The target was PRTRC system protein C from Betaproteobacteria.

Target sequence: MSLTPVAVRRIFIYNGRTLPDPDPQMAPEAVKQFYSAIHADLTNAAVEGGNFEGDTQTYEFRRGVGTKG

Starting nanobody, numbered sequentially along the chain: EVQLVESGGGLVQPGGSLRLSCAASGRTSSILNMAWYRQAPGKGRELVAGISRSGRILYADSVKGRFTISRDNAKNTLYLQMNSLRPEDTAVYYCAALARRPPGSPGGGSPYRFYWGQGTLVTVSS

This is the structural model for those sequences.
């Protein structure tokens, strides 16, 4: 079964800004850690989303996730 | 563990070129991404360029068309060819690697670990 030849594009949102995807083969958690080198508060941020809109899969790195604490 | 050693920094005139090298050793098979970062005096660290294990490349907009990142897997060496250098490129340049944490190692919960070199100074000045 062949789907459309559209490459899935991933984007990562942090503080309302889009961070480029360093490699589609990197897990989203790895991408978060990659960007923690220049955004230190990402170290403990949660990876959310992963939903598709068209050919784009959107993840969000959310700092201060509402844990029960 | 992964060790990174940078070299190739120096003083160069505007418009000049330099090639930075970063030799990686240790558990290099665990590396997912290598990158160059830079930090100018009084400024935050910024990403310059990255190359992933699969060969995907990312550049900061400020260096696109002037800098080229590359890797020699046989030598475990990352390069940054810097052309058309400008005074605002003056910074300490750091090689960094994002790698999988060894299985079973104690940690802060992250399955990944960053490794950093000591940096190499690039000064672009007439």
């Amino acid at each position: 079964m062949s789907l459309t030849p559209v490459a899935v594009r991933r984007i990562f949102i942090y503080n309302g800004r889009t961070l480029p995807d360093p490699d589609p083969q990197m897990a989203p958690e790895a991408v978060k850690q990659f960007y923690s080198a220049i955004h230190a508060d990402l170290t403990n941020a949660a990876v959310e989303g992963g939903n598709f809109e068209g050919d784009t899969q959107t993840y969000e790195f959310r700092r201060g996730v509402g844990t029960k604490g | 563990e992964v060790q990174l050693v940078e070299s190739g920094g120096g003083l160069v005139q505007p418009g000049g070129s330099l090639r930075l090298s970063c030799a990686a050793s240790g558990r290099t098979s665990s590396i997912l991404n290598m990158a160059w970062y830079r930090q100018a005096p009084g400024k935050g660290r910024e990403l310059v360029a990255g190359i992933s294990r699969s060969g995907r490349i990312l550049y900061a907009d400020s260096v696109k068309g002037r800098f080229t990142i590359s890797r020699d897997n046989a030598k475990n060496t990352l390069y940054l060819q810097m052309n058309s250098l400008r005074p605002e490129d003056t910074a300490v340049y750091y090689c960094a690697a994002l790698a999988r944490r060894p299985p079973g190692s104690p940690g802060g919960g992250s399955p990944y670990r960053f490794y950093w070199g000591q940096g190499t100074l690039v000064t672009v000045s007439s």

All structures and binding outcomes here were computed, not measured.

The first mutant had three swaps in the binder's CDR2: lysine in place of Ser54, tyrosine in place of Arg56 and valine in place of Leu58. On the target, Ser54 had hydrogen-bonded to Asp23, Arg56 had rested against Asp23 and Pro24, and Leu58 had covered Pro20 and Pro22. Predicted affinity decreased sharply, so the starting design remained the parent, the best design so far and the basis for the next mutant. No reliable binding mode emerged. Losing the serine's hydrogen bond may have contributed, but the three effects could not be separated.

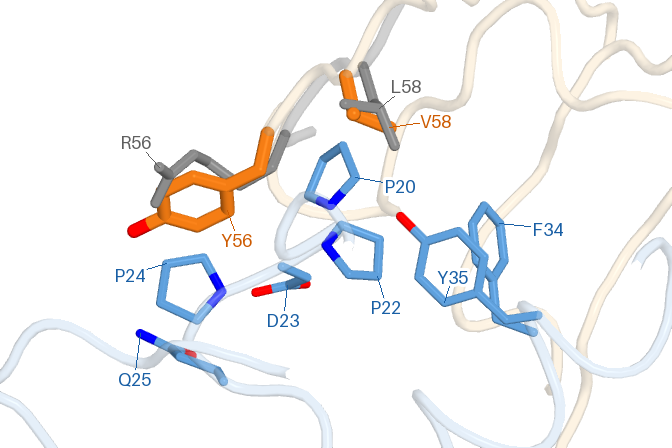
Valine in place of Leu58 and tyrosine in place of Arg56, with old side chains gray, new ones orange and target residues, including Pro20, Pro22, Asp23 and Pro24, blue. Only one of the repeated predictions is pictured each time, with dashes for its possible hydrogen bonds; the discussion ignores those that don't recur across predictions.

Leucine in place of Tyr112 changed a CDR3 residue that lay against Glu29, Ala30 and Gln33 on a target helix. This mutant was far inferior to the parent by the score and could not be placed on the target with confidence. Leucine is shorter and lacks both ring and hydroxyl, so it probably could not cover the same partly polar surface.

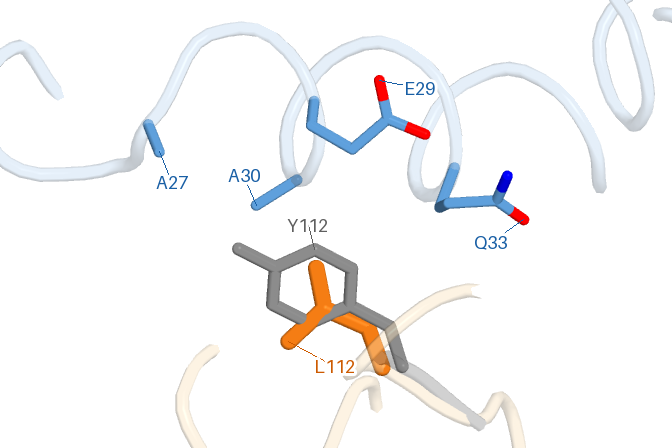
Leucine in place of Tyr112, overlaid on the parent's pose beside target Glu29, Ala30 and Gln33.

The next mutant combined tyrosine in place of Ser52, tryptophan in place of Tyr112 and glutamate in place of Phe114. Ser52 in CDR2 had hydrogen-bonded to target Asp23, while the two CDR3 rings had lined the helix, Phe114 touching target Gln33, Phe34 and Ala37. A large decrease in predicted affinity followed, and the new contacts were uncertain. A charge on the hydrophobic patch or crowding by either larger side chain could have been responsible.

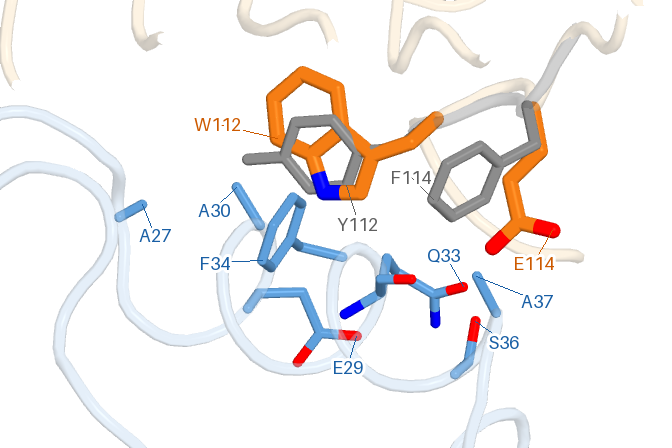
Tryptophan in place of Tyr112 and glutamate in place of Phe114, superimposed on the parent's pose near target Glu29, Gln33, Phe34 and Ala37.

Aspartate in place of Tyr112 put a short acid where the binder's ring had met target Glu29, Ala30 and Gln33. By the score, the parent was far superior. The mutant had no dependable pose, but aspartate would be expected to give up most of the packing and might be repelled by Glu29.

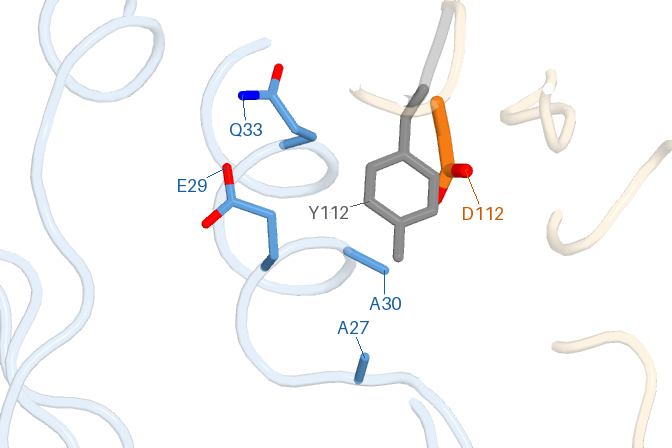
Aspartate in place of Tyr112, laid over the parent's pose with target Glu29, Ala30 and Gln33.

Histidine in place of Tyr112 offered a different aromatic ring to the same three target residues. Predicted affinity decreased steeply, leaving the bound arrangement in doubt. Taken with leucine and aspartate, this suggested that the site depended on tyrosine's particular reach, ring size or hydroxyl.

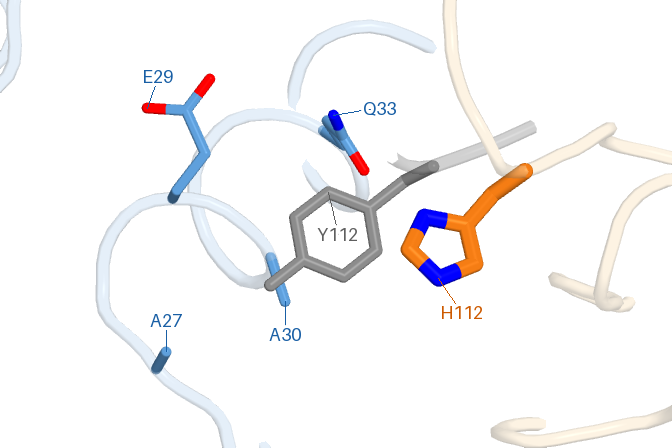
Histidine in place of Tyr112, with target Ala27, Glu29, Ala30 and Gln33.

Threonine in place of Leu32, arginine in place of Leu58 and leucine in place of Phe114 altered all three CDRs. Leu32 had only grazed target Ala30, whereas Leu58 had met target Pro20 and Pro22, and Phe114 the helix around target Phe34. The combination proved greatly inferior by the score and gave no trustworthy complex. Poorer hydrophobic packing at binder position 58 or 114 was a plausible cause, though neither swap was tested alone.

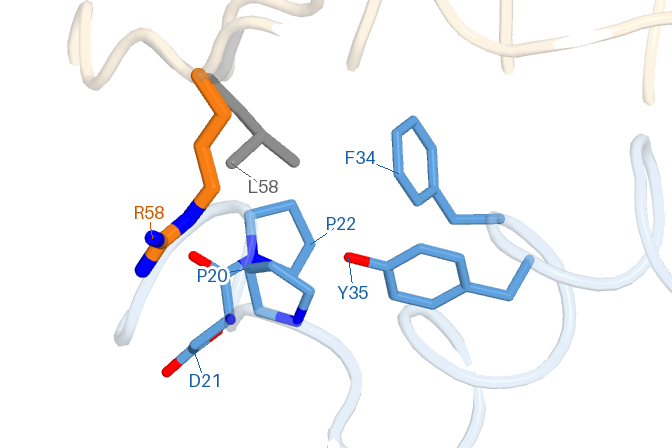
Arginine in place of Leu58, set on the parent's pose near target Pro20, Asp21 and Pro22.

With leucine in place of Ser52, CDR2 exchanged a small residue that both touched and hydrogen-bonded to target Asp23 for a branched hydrocarbon. Predicted affinity decreased greatly, and no clear interface was found. Leucine's side chain cannot donate a hydrogen bond, and its bulk probably crowded the carboxylate.

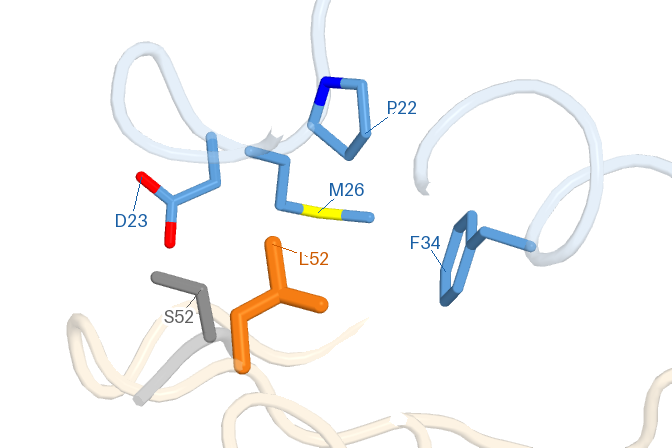
Leucine in place of Ser52, with target Pro22, Asp23, Met26 and Phe34.

Another mutant carried glycine in place of Asn33, phenylalanine in place of Arg53 and alanine in place of Ser54. Asn33 in CDR1 had sat against target Met26 and Phe34, while Arg53 had brushed target Asp23 and Ser54 had hydrogen-bonded to it. The result was far inferior to the parent by the score, with no settled orientation on the target. Glycine removed a packing side chain and alanine a hydroxyl, and either loss may have mattered, as may the new ring.

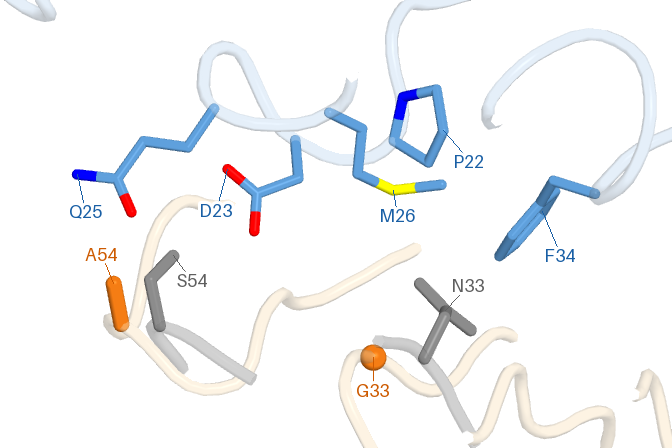
Glycine in place of Asn33 and alanine in place of Ser54, near target Asp23, Met26 and Phe34.

Aspartate in place of Leu98 changed a CDR3 side chain that had leaned on target Ala30 and Phe34. The decrease in predicted affinity was large. New contacts could not be assigned, but a carboxylate is costly to withdraw from water, and these nonpolar partners presumably offered little in return.

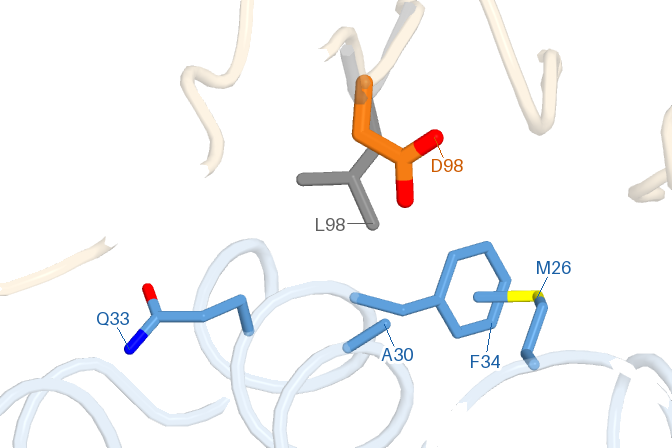
Aspartate in place of Leu98, overlaid on the parent's pose with target Met26, Ala30, Gln33 and Phe34.

Tyrosine in place of Leu58 brought an aromatic ring to the CDR2 position that touched target Pro20 and Pro22. The score rated this mutant far inferior to the parent, and its placement was unreliable. Although rings often stack well on proline, this site may have had room only for something shaped like leucine.

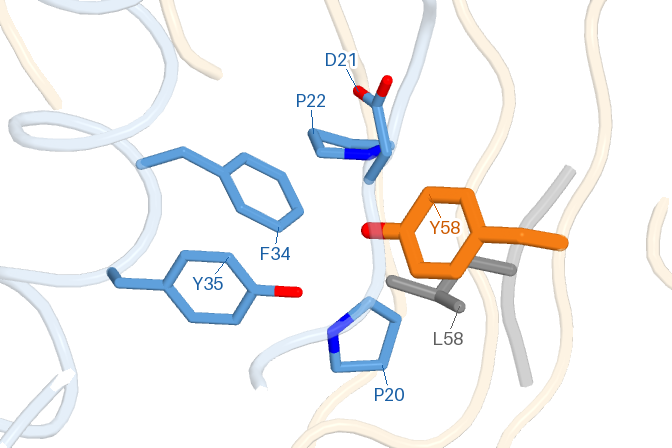
Tyrosine in place of Leu58, near target Pro20, Pro22, Phe34 and Tyr35.

Serine in place of Asn33 came together with arginine in place of both Ser54 and Leu58. On the target, the old residues had respectively met Met26 and Phe34, hydrogen-bonded to Asp23, and covered Pro20 and Pro22. Predicted affinity decreased by a wide margin, and no convincing complex was modelled. Arginine can pair with aspartate, but two long, charged side chains may have fitted poorly against this loop. No single swap could be blamed.

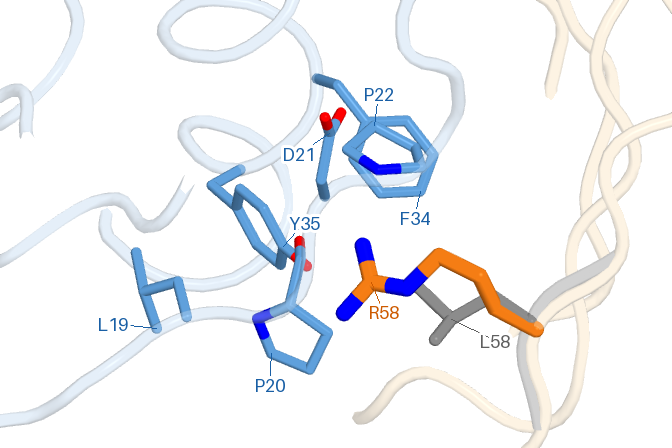
Arginine in place of Leu58, superimposed on the parent's pose near target Leu19, Pro20, Asp21 and Pro22.

Arginine in place of Ser52 was then joined by tyrosine in place of both Arg53 and Leu98. Ser52 had hydrogen-bonded to target Asp23, Arg53 had scarcely reached it, and Leu98 had contacted target Ala30 and Phe34. The parent was greatly superior by the score. With the mutant's pose unresolved, excess bulk at binder positions 52 and 98 was only a possible explanation.

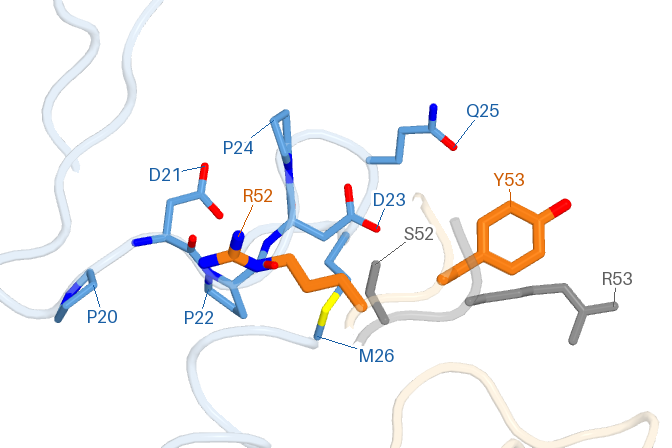
Arginine in place of Ser52 and tyrosine in place of Arg53, laid over the parent's pose along target Pro20 to Met26.

Glutamate in place of Ser52 put an acid where the binder had donated a hydrogen bond to target Asp23. This brought a steep decrease in predicted affinity and no well-defined contacts. Charge repulsion may have played a part, but since neutral leucine also fared badly, the simpler inference was that the position needed a small hydrogen-bond donor.

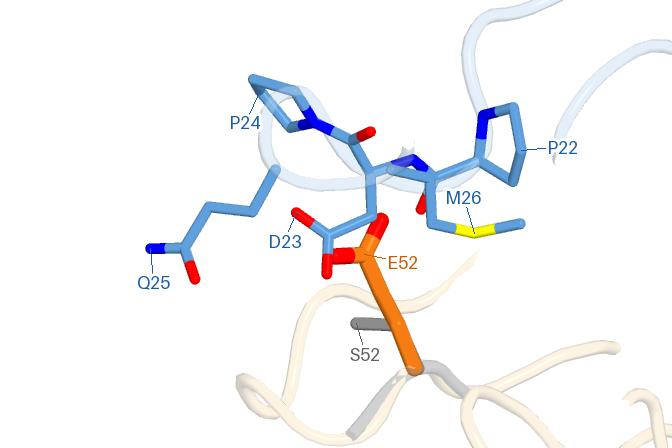
Glutamate in place of Ser52, set on the parent's pose near target Pro22, Asp23 and Met26.

Isoleucine in place of Arg113 changed a CDR3 residue that had no consistent contact with the target and lay between the binder's Tyr112 and Phe114. Predicted affinity increased, and this mutant became the parent. Isoleucine made no lasting contact either, so the contacts did not explain the gain. Its β-branched side chain might have steadied the backbone carrying the neighbouring rings.

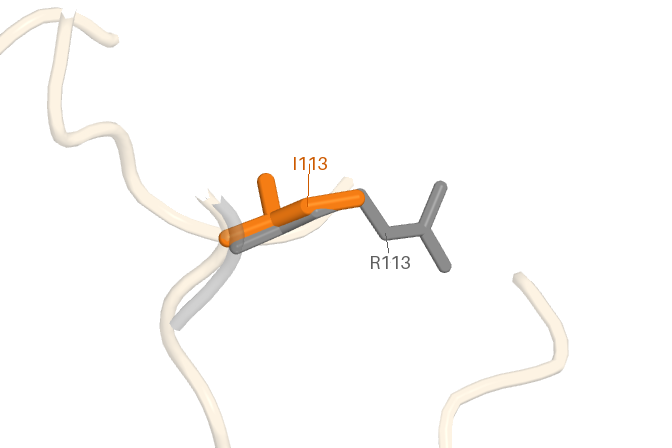
Isoleucine in place of Arg113, with no target residue near enough to be drawn.

Onto the Ile113 parent went isoleucine in place of Asn33, asparagine in place of Ser110 and tyrosine in place of Phe114. On the target, Asn33 had touched Met26 and Phe34, Ser110 in CDR3 had skimmed Gln33, and Phe114 had lain against Gln33, Phe34 and Ala37. The mutant was superior by the score and became the parent, with all three swaps carried forward.

Ile33 kept the same target partners, and Asn110 still only skimmed Gln33. Tyr114 no longer packed against target Gln33, but held on to Phe34 and Ala37 and added a hydrogen bond to the Phe34 backbone. The binder's unchanged Ala35 also came into contact with target Phe34. A better hydrophobic match at binder position 33 and the added hydrogen bond were both plausible contributors, but no swap was tested separately.

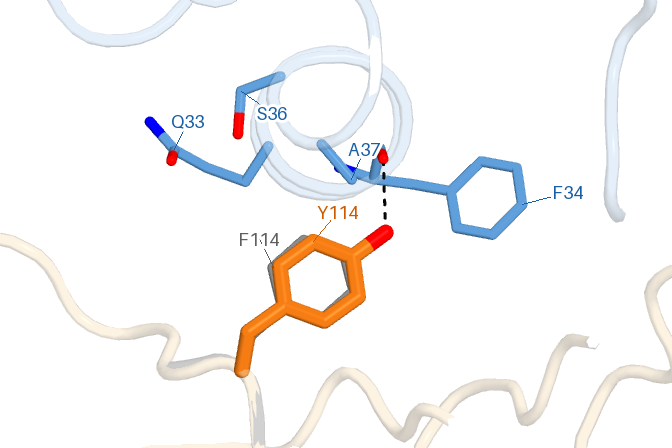
Tyrosine in place of Phe114, with target Gln33, Phe34, Ser36 and Ala37.

That parent received leucine in place of Arg56, histidine in place of Asn110 and methionine in place of Tyr112. On the target, Arg56 had rested on Asp23 and Pro24, Asn110 had lightly touched Gln33, and Tyr112 had covered Glu29, Ala30 and Gln33. Predicted affinity decreased sharply, and the parent was kept. No credible pose emerged. Loss of the tyrosine was a likely factor, given the single swaps there, though the other two changes may have added to it.

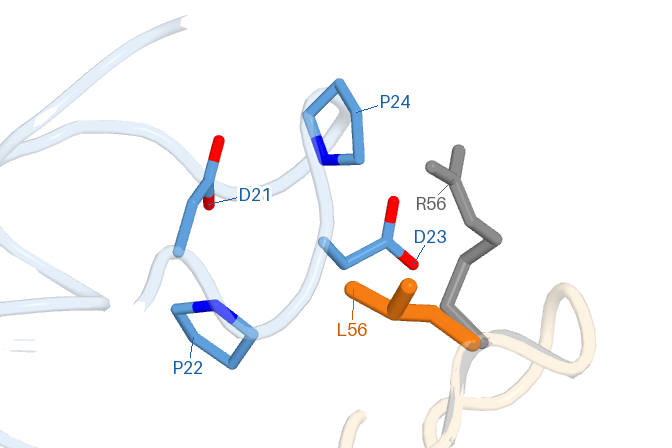
Leucine in place of Arg56, overlaid on the parent's pose with target Asp21, Pro22, Asp23 and Pro24.

The best design overall therefore carried isoleucine in place of Asn33, asparagine in place of Ser110, isoleucine in place of Arg113 and tyrosine in place of Phe114. It was far superior to the starting nanobody by the score, and its interface was predicted with confidence.

Final sequence: EVQLVESGGGLVQPGGSLRLSCAASGRTSSILIMAWYRQAPGKGRELVAGISRSGRILYADSVKGRFTISRDNAKNTLYLQMNSLRPEDTAVYYCAALARRPPGSPGGGNPYIYYWGQGTLVTVSS

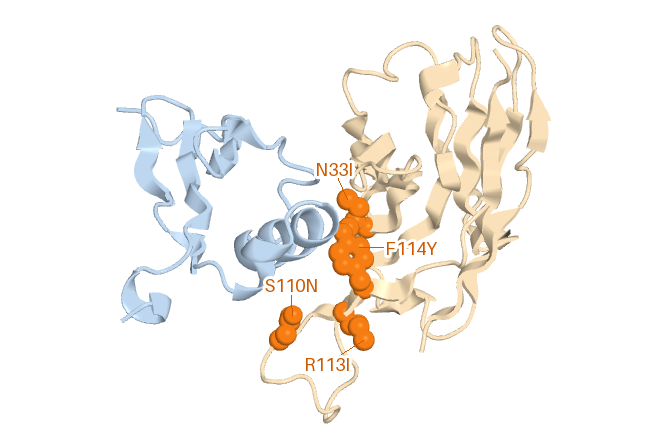
The whole final complex, with the target pale blue, the binder pale orange and side chains that differ from the start as orange spheres.

The predictions favored a binder that surrounded target Phe34 with hydrophobic side chains: Ile33 and Ala35 in CDR1, Leu47 in the framework, and Leu98 and Tyr114 in CDR3, the last also supplying a hydrogen bond to the target backbone. They favored tyrosine at binder position 112, against target Glu29, Ala30 and Gln33, and isoleucine over arginine at the neighbouring position 113. Framework Tyr37, Arg45 and Trp116 met the helix around target Ala37 but were never varied. At the target loop, the preferred arrangement had small hydroxyl side chains at binder positions 52 and 54 for Asp23, Arg56 against Asp23 and Pro24, and Leu58 against Pro22.

The changes most clearly disfavored in the binder were bulk or an acid at 52, tyrosine at 58, an acid at 98, and leucine, aspartate or histidine at 112. The predicted preferences at 33, 54, 56 and 114 were less certain, because those positions changed only alongside others.